Engineer: The target is nitrogen regulatory protein P-II from Alphaproteobacteria, and the binder is a nanobody.

Target sequence: MTLPGTERTRVEILVDAPLVPQIVTLLGKHAIRGHTVMPTLSGEGEAGTWDDDLITSAQHKVTVLVVAEPGKADAFIEDIRPLLDSYGLIVMLSTINVLRPEKFA

Starting nanobody: QVQLVESGGGLVQAGGSLRLSCAASGRSFIIIAMGWFRQAPGKERDIVAAIEWKDGAAYYADSVKGRFTISRDNAKNTVYLQMNSLKPEDTAVYYCNAFFLNLSSGKLELSWGQGTQVTVSS

Predicted structure:
């Protein structure tokens, strides 16, 4: 049984490393206080392949993980929607339940 | 941990040029990317340009393409922004940022400079 008020939006953003500060800036605009940046090892997309020389600054793409209150997440999504093509972002959304909802107000 | 020091701002006439510099210093870090953001009065901070540290791949805001050039000197841990054909709307505080691996913590981190004022007069 899910406790009331525990639903949050999980946003995962695959993004080029130099653009991470812009993503973080937009998160701050919407008072989304937490995020996690995860390196990637390698991948392939429409623009080709990328590889990472793990931990050594050869990382070209990272994943930014965000968990936020649904209203804040929606507002943030509207700000990044125009950037999807120009920044080459892949953005995935899911509805999740969190055990400590006060951390994601 | 990583400190960023901007220089090169100032007052310039429209059509003029400025070159900004930002040096990263500290211990136990590896730079992944550096960039320039700006904030005009009453506006939010927004990206100007960014550069991937190892291969030099550059990204530009549409408003500055063809006028500004970002470059880096890997040996000096320094990023540059050459600003040509400056317009009054380029007036802002320009902030350097770095996205880096902190070798002490193993974490990917961001650092921001204190900002340097650029003012473009008519």
């Amino acid at each position: 049984m899910t406790l009331p008020g525990t639903e949050r939006t999980r946003v995962e953003i695959l993004v080029d490393a130099p653009l991470v500060p812009q993503i973080v800036t937009l998160l701050g605009k919407h008072a989304i206080r937490g995020h996690t940046v995860m390196p990637t090892l390698s991948g392939e997309g429409e623009a080709g392949t990328w590889d990472d020389d793990l931990i050594t600054s050869a990382q070209h793409k990272v994943t930014v993980l965000v968990v936020a209150e649904p209203g804040k997440a929606d507002a943030f999504i509207e700000d990044i929607r125009p950037l999807l093509d120009s920044y080459g972002l892949i953005v995935m959304l899911s509805t999740i339940n969190v055990l400590r909802p006060e951390k994601f107000a | 941990q990583v400190q960023l020091v901007e220089s090169g701002g100032g007052l310039v006439q429209a059509g003029g040029s400025l070159r900004l510099s930002c040096a990263a210093s500290g211990r136990s870090f590896i730079i992944i990317a550096m960039g320039w953001f700006r904030q005009a009065p009453g506006k939010e901070r927004d990206i100007v340009a960014a550069i991937e540290w190892k291969d030099g791949a550059a990204y530009y805001a549409d408003s500055v393409k063809g006028r500004f050039t970002i470059s880096r000197d890997n040996a000096k841990n320094t990023v540059y922004l050459q600003m040509n054909s400056l317009k009054p709307e380029d007036t802002a505080v320009y902030y350097c940022n770095a996205f880096f691996l902190n070798l002490s913590s193993g974490k990917l981190e961001l650092s921001w400079g204190q900002g340097t004022q650029v003012t473009v007069s008519s």

Where is the binding site?

Analyst: It centres on the target helix carrying A17, P18, V20, P21 and Q22, with nearby strands and loop residues D16 and H60. Numbering is sequential along each chain, not by an antibody scheme. All structures and outcomes here are computed predictions, untested by experiment. Each round edits the parent, the best nanobody so far.

Engineer: What do I51A, E52R, F99W and L101N do in round 1?

Analyst: Predicted binding is much weaker. In the parent, E52 hydrogen-bonds to target H60, and F99 rests against target A17, V20 and V37. Charge reversal or a larger ring may disturb these contacts, but the variant cannot be placed reliably.

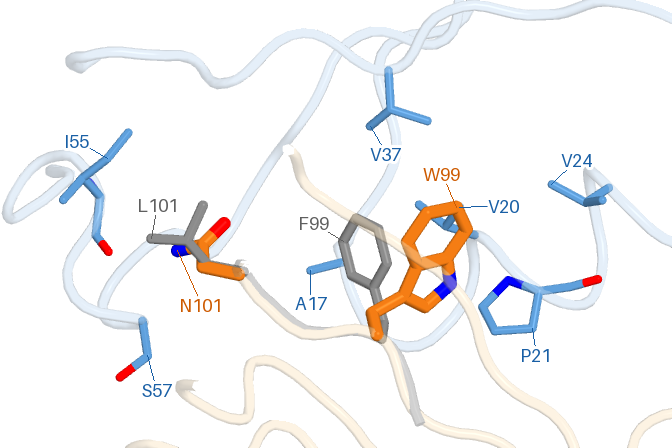
F99W and L101N overlaid on the parent's pose, with old side chains gray, new ones orange, and target residues including A17, V20 and V37 blue. Here and below, any dashes link polar atoms that lie close in one sampled model; a bond that most other predictions lack is treated as absent in the text.

Engineer: Round 2 tries A50V, D55K, Y59K and F99W.

Analyst: It ranks far lower. The parent's A50 and Y59 in CDR2 both touch target P18, and Y59 hydrogen-bonds to target D16. The new contacts are uncertain. F99W appears again, but never alone, so it cannot take the blame.

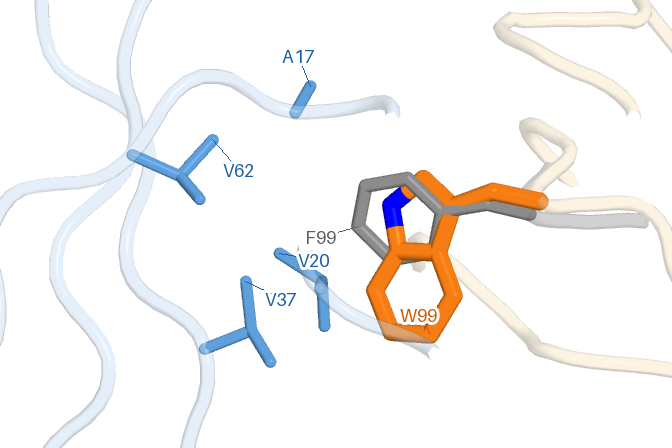
F99W beside target A17, V20, V37 and V62.

Engineer: And I30S, I32S, A50M and F99Y in round 3?

Analyst: Predicted binding is reduced, with no dependable pose. The two CDR1 isoleucines have little or no target contact, so likelier causes are methionine crowding target P18 or a hydroxyl entering the nonpolar patch under binder F99.

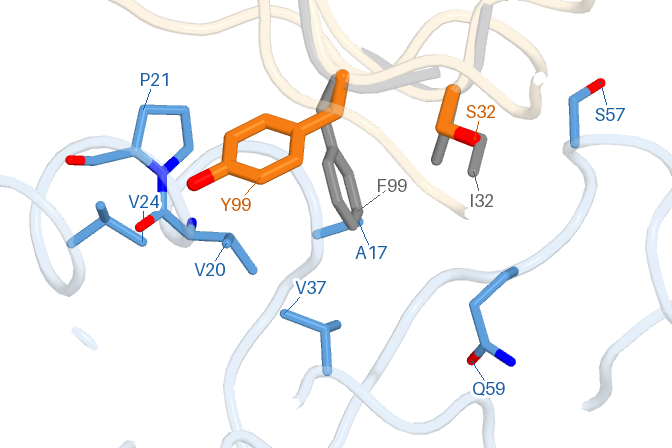
F99Y and I32S on the parent's pose, with target A17, V20 and V37.

Engineer: Round 4 brings I30T, I31L, I51Y and E52N.

Analyst: This ranks lower. Of the replaced residues, only E52 has substantial contacts, with target P18 and H60. A neutral amide may partner the histidine less well than a carboxylate, though the new geometry is unresolved.

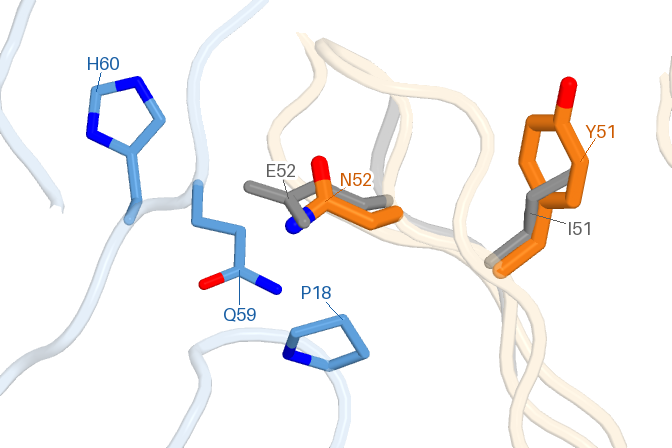
E52N and I51Y near target P18, Q59 and H60.

Engineer: What about A33N and N97L in round 5?

Analyst: Predicted binding drops sharply. The parent's A33 lies against target P18, and its N97 against target P21. Both replacements add bulk and change polarity, which may spoil the fit around the prolines, but no trustworthy pose confirms that.

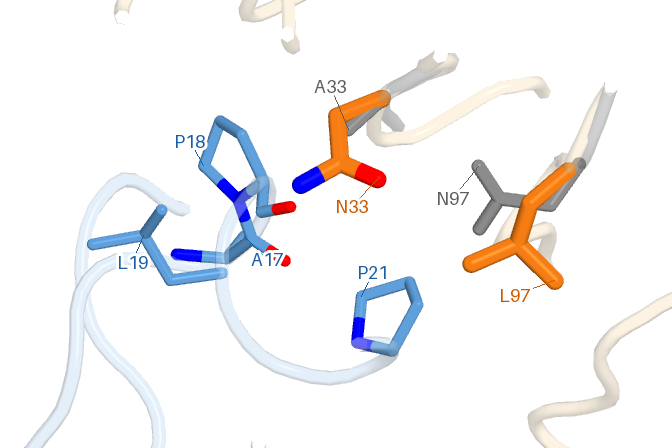
A33N and N97L on the parent's pose, around target P18 and P21.

Engineer: Round 6 pairs I31V with L108Q.

Analyst: Predicted binding is weaker. Binder I31 has no lasting contact, and L108 only grazes target V37 and P39. Glutamine may suit that nonpolar surface poorly, but with the variant's placement uncertain, the contacts explain little.

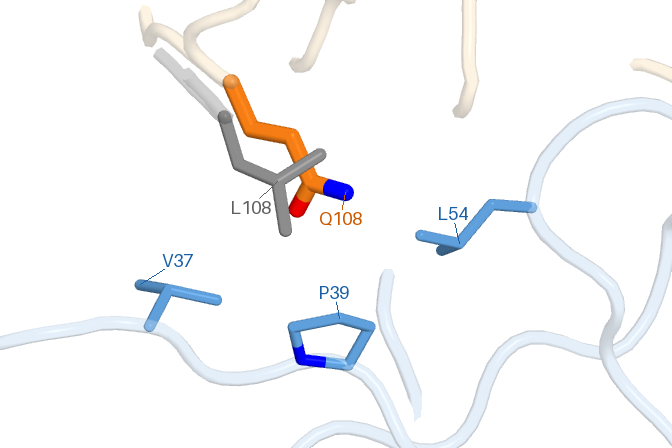
L108Q with target V37, P39 and L54.

Engineer: How does round 7 fare, with A33N, K54Q, Y59N and F99R?

Analyst: It ranks far lower, so the starting design remains the parent. No clear pose emerges. Plausibly it is costly to remove the tyrosine covering target D16, P18 and L19, and to bring a charge toward target V20 and V37.

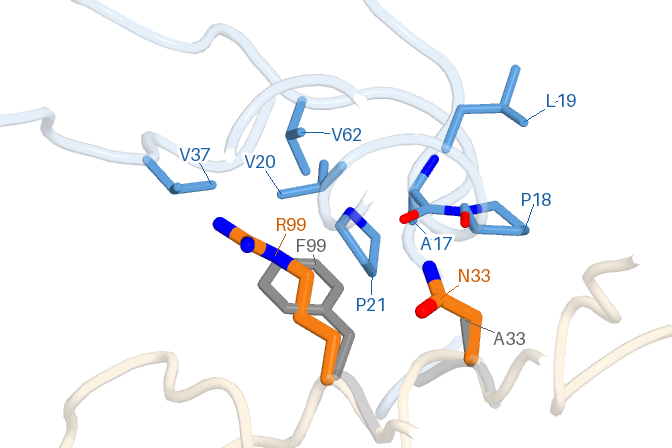
F99R and A33N on the parent's pose, with target P18, V20 and V37.

Engineer: Round 8 has I30R, I32L, E52D and D55S.

Analyst: Predicted binding is improved, and all four edits carry forward. Binder D52 keeps the hydrogen bond to target H60 and adds one to its backbone, suggesting that the shorter acid fits this loop better. Binder D52 and S55 now touch target Q59, L32 meets target H60, and R30 brushes target L54. Elsewhere, binder A33 gains target A17, while E44 loses its salt bridge to target K29. No single edit can be credited.

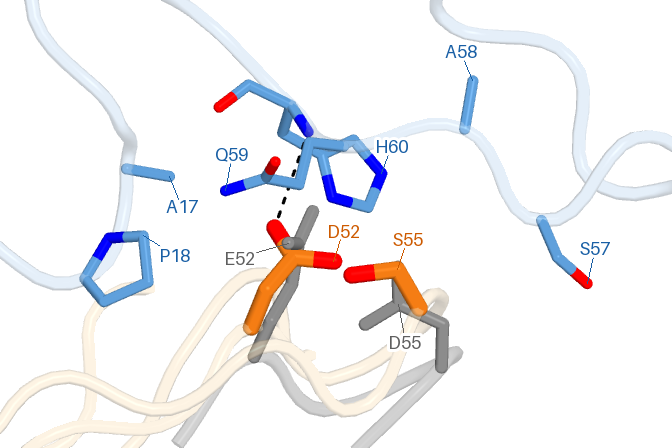
E52D and D55S beside target P18, Q59 and H60.

Engineer: What follows from D52G and K54I in round 9?

Analyst: The variant ranks below the new parent. Glycine loses both hydrogen bonds to target H60. The parent's K54 forms a salt bridge with target D51 and bonds to the backbone of target D53, whereas isoleucine merely leans on target S57. The loop appears to favor polar partners.

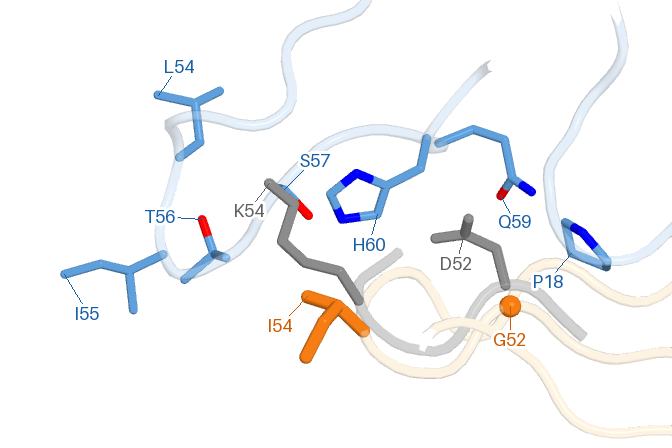
K54I and D52G with target P18, S57 and H60.

Engineer: Round 10 combines L32I and F100Y.

Analyst: Predicted binding is essentially unchanged, and the parent stays. Isoleucine touches target H60 as leucine does, and neither ring at binder position 100 has a steady contact. Binder A33 and D52 lose packing against target A17 and Q59 respectively, at no evident net cost.

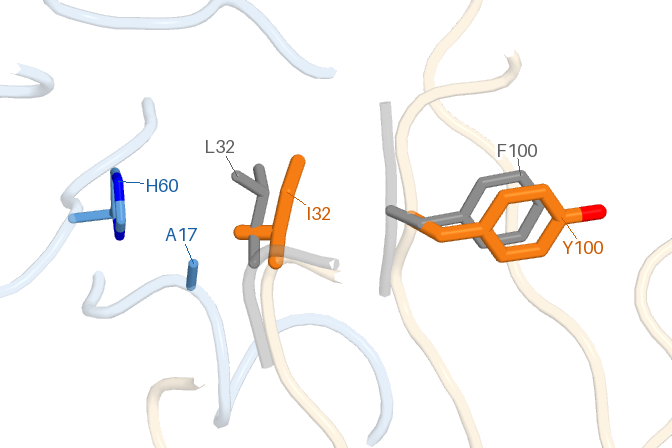
L32I and F100Y with target A17 and H60.

Engineer: And round 11, A57K with F99L?

Analyst: Predicted binding is much stronger, and both edits join the parent. Binder position 57 trades contact with target Q59 for a salt bridge to target D16. L99 keeps target A17 and V20 but gives up V37 and V62. New hydrogen bonds link binder L32's backbone to target H60, and binder K54 to target T56 and the D51 backbone, while binder I47 loses its backbone bond to target Q22. The charge pair, the smaller side chain, or both may be responsible.

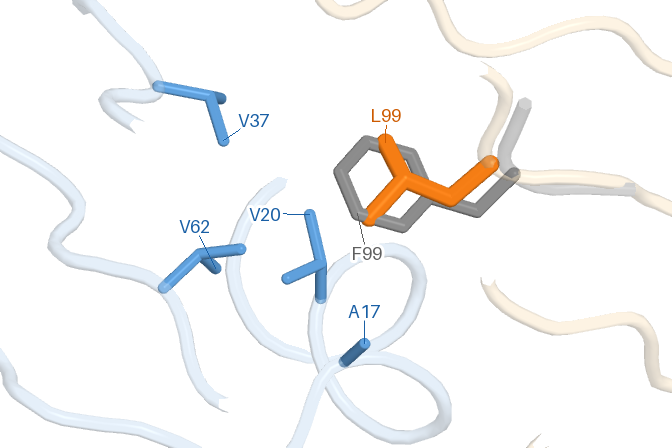
F99L beside target A17, V20, V37 and V62.

Engineer: Round 12 edits CDR3 with F100Y, L103Y, S105T and K107Q.

Analyst: It ranks higher and becomes the parent. None of these positions contacts the target steadily, before or after, so the contacts do not explain the gain. An effect on loop shape is one possibility.

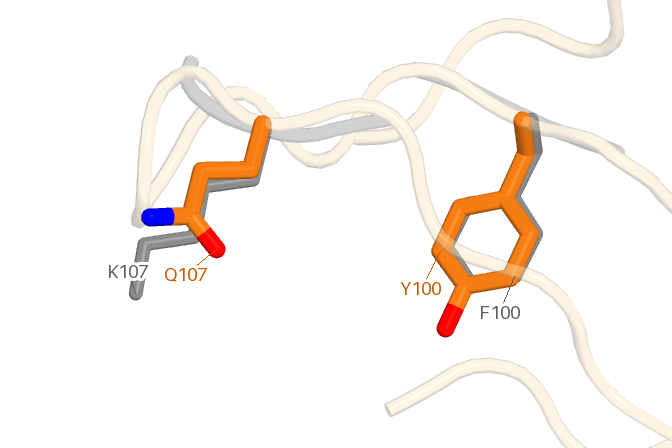
F100Y and K107Q, with no target residue near enough to draw.

Engineer: What do R30V, D52F, L99K and L110F give in round 13?

Analyst: Much weaker predicted binding, and no reliable pose. In this parent, R30 forms a salt bridge with the target's D52, while the binder's own D52 bonds to target H60. Valine and phenylalanine side chains can do neither, and lysine would put a charge against target A17 and V20.

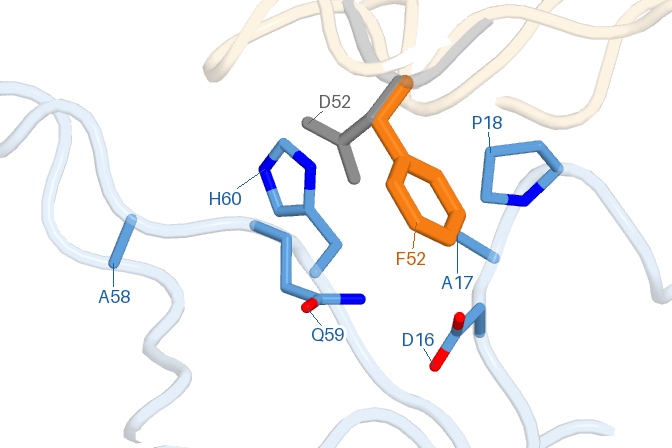
D52F on the parent's pose, near target P18, Q59 and H60.

Engineer: Round 14 tries L32I, A58P, L99F and T105S.

Analyst: Predicted binding is greatly reduced. F99 touches target A17 and V20 as leucine does, but I32 lacks the backbone hydrogen bond to target H60. The binder also loses R30's salt bridge, D52's packing against target H60, and K54's bond to target T56. Proline might distort CDR2, though its effect is not isolated.

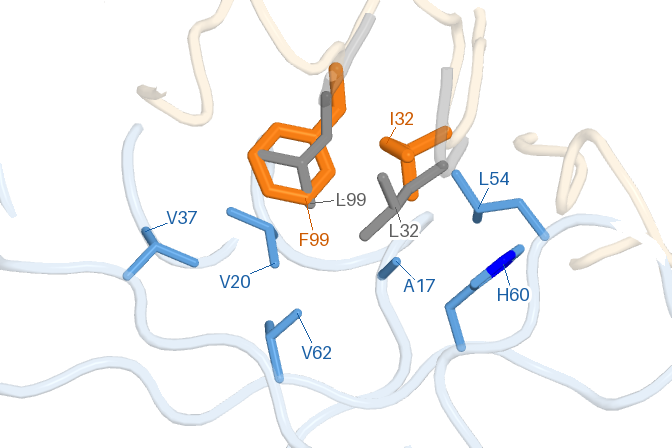
L99F and L32I with target A17, V20 and H60.

Engineer: Round 15 takes L32I and L99F with Q107M and L108Y.

Analyst: That ranks lower. Y108 covers target V37, P39 and V62 like the parent's leucine, F99 adds target V37 and V62, and binder I47 regains its bond to target Q22. Yet the binder again loses position 32's backbone bond, R30's salt bridge and D52's packing against target H60. Extra strand contact apparently does not repay a looser hold on the loop.

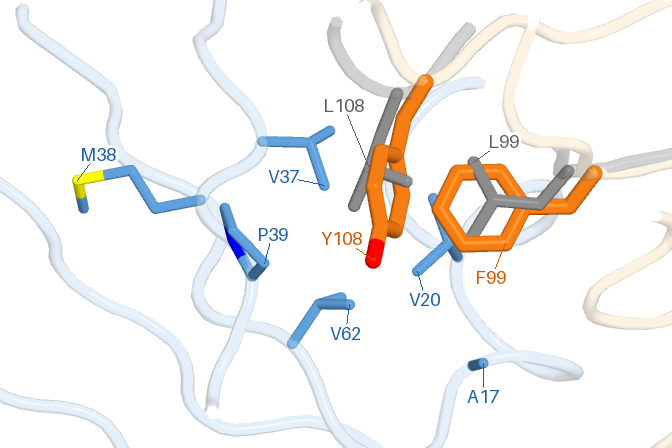
L99F and L108Y beside target V20, V37, P39 and V62.

Engineer: How about R30E, D52T, L99K and L110I in round 16?

Analyst: Predicted binding is far weaker, and the new contacts cannot be assigned. E30 could repel the target's D52, threonine removes the carboxylate facing target H60, and K99 again offers a charge to a nonpolar patch.

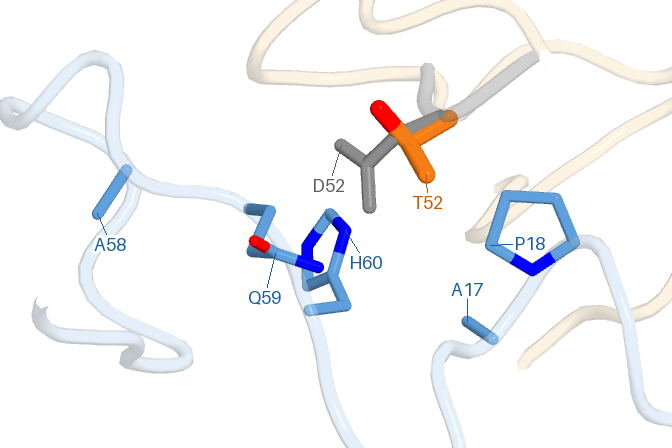
D52T on the parent's pose, with target P18, Q59 and H60.

Engineer: Round 17 makes R30K, I51T, L108I and L110R.

Analyst: It ranks far below the parent, with no settled placement. Binder L110 lies against target P21 and V24, which probably suit arginine poorly. The milder swaps could also matter, since R30 and L108 both contact the target.

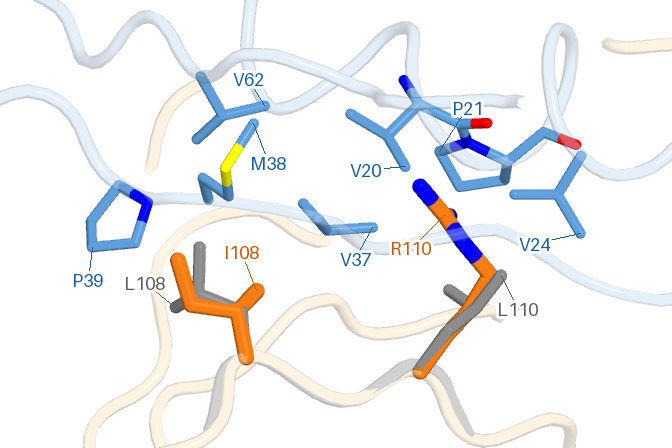
L108I and L110R on the parent's pose, near target P21, V24, V37 and P39.

Engineer: And L32F, I51M, Y59S and L108D in round 18?

Analyst: Predicted binding is much reduced, and the nanobody sits differently. Binder position 32 moves from target H60 to T25, and S59 lacks tyrosine's bond to target D16. D108 leaves target V37, P39 and V62 for a salt bridge with target K29, close to the like charge of target D79. That new pair seems poor compensation.

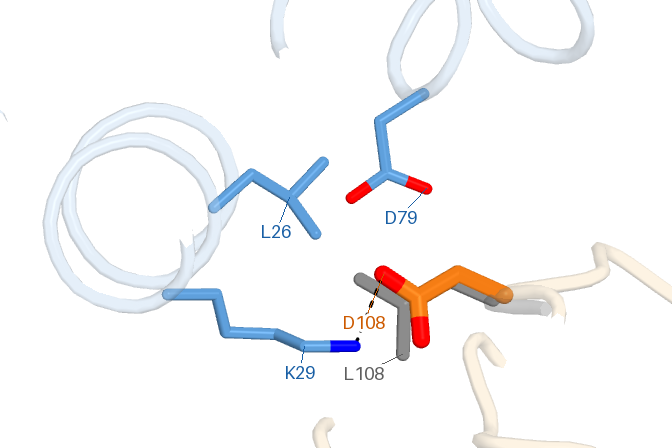
L108D with target L26, K29 and D79, the parent overlaid on the new pose.

Engineer: Which design is best overall?

Analyst: The one from round 12, with much stronger predicted binding than the start and a confidently modelled interface. It carries I30R, I32L, E52D, D55S, A57K, F99L, F100Y, L103Y, S105T and K107Q.

Final nanobody: QVQLVESGGGLVQAGGSLRLSCAASGRSFRILAMGWFRQAPGKERDIVAAIDWKSGKAYYADSVKGRFTISRDNAKNTVYLQMNSLKPEDTAVYYCNALYLNYSTGQLELSWGQGTQVTVSS

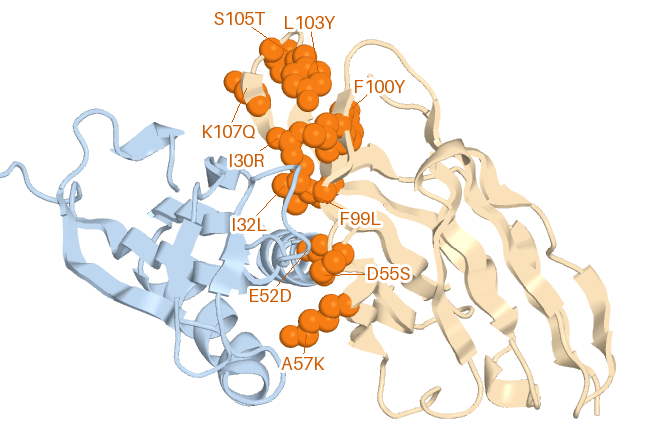
The final complex, with the target pale blue, the binder pale orange, and side chains that differ from the start as orange spheres.

Engineer: So what does this target want from a binder?

Analyst: The predictions favor a close, mostly nonpolar fit over the helix. Small binder A33 and A50 sit against target P18, while F37, N97 and W112 surround target P21. Leucines suit three patches: binder L99 on target A17 and V20, L110 on target P21 and V24, and L108 on the target's strand residues V37, P39 and V62.

Around that core, they favor matched polar groups. Binder D52 and the backbone of L32 hydrogen-bond to target H60, and binder Y59 and K57 share target D16. Binder R30 and K54 pair with target D52 and D51 respectively, while framework E44 and D46 meet target K29 and Q22.

They disfavor designs with charges at binder positions 99, 108 or 110, more bulk at 33 or 50, or loss of the acid at 52 or the tyrosine at 59. Because the edits always come in groups, each of these preferences is an inference from combinations.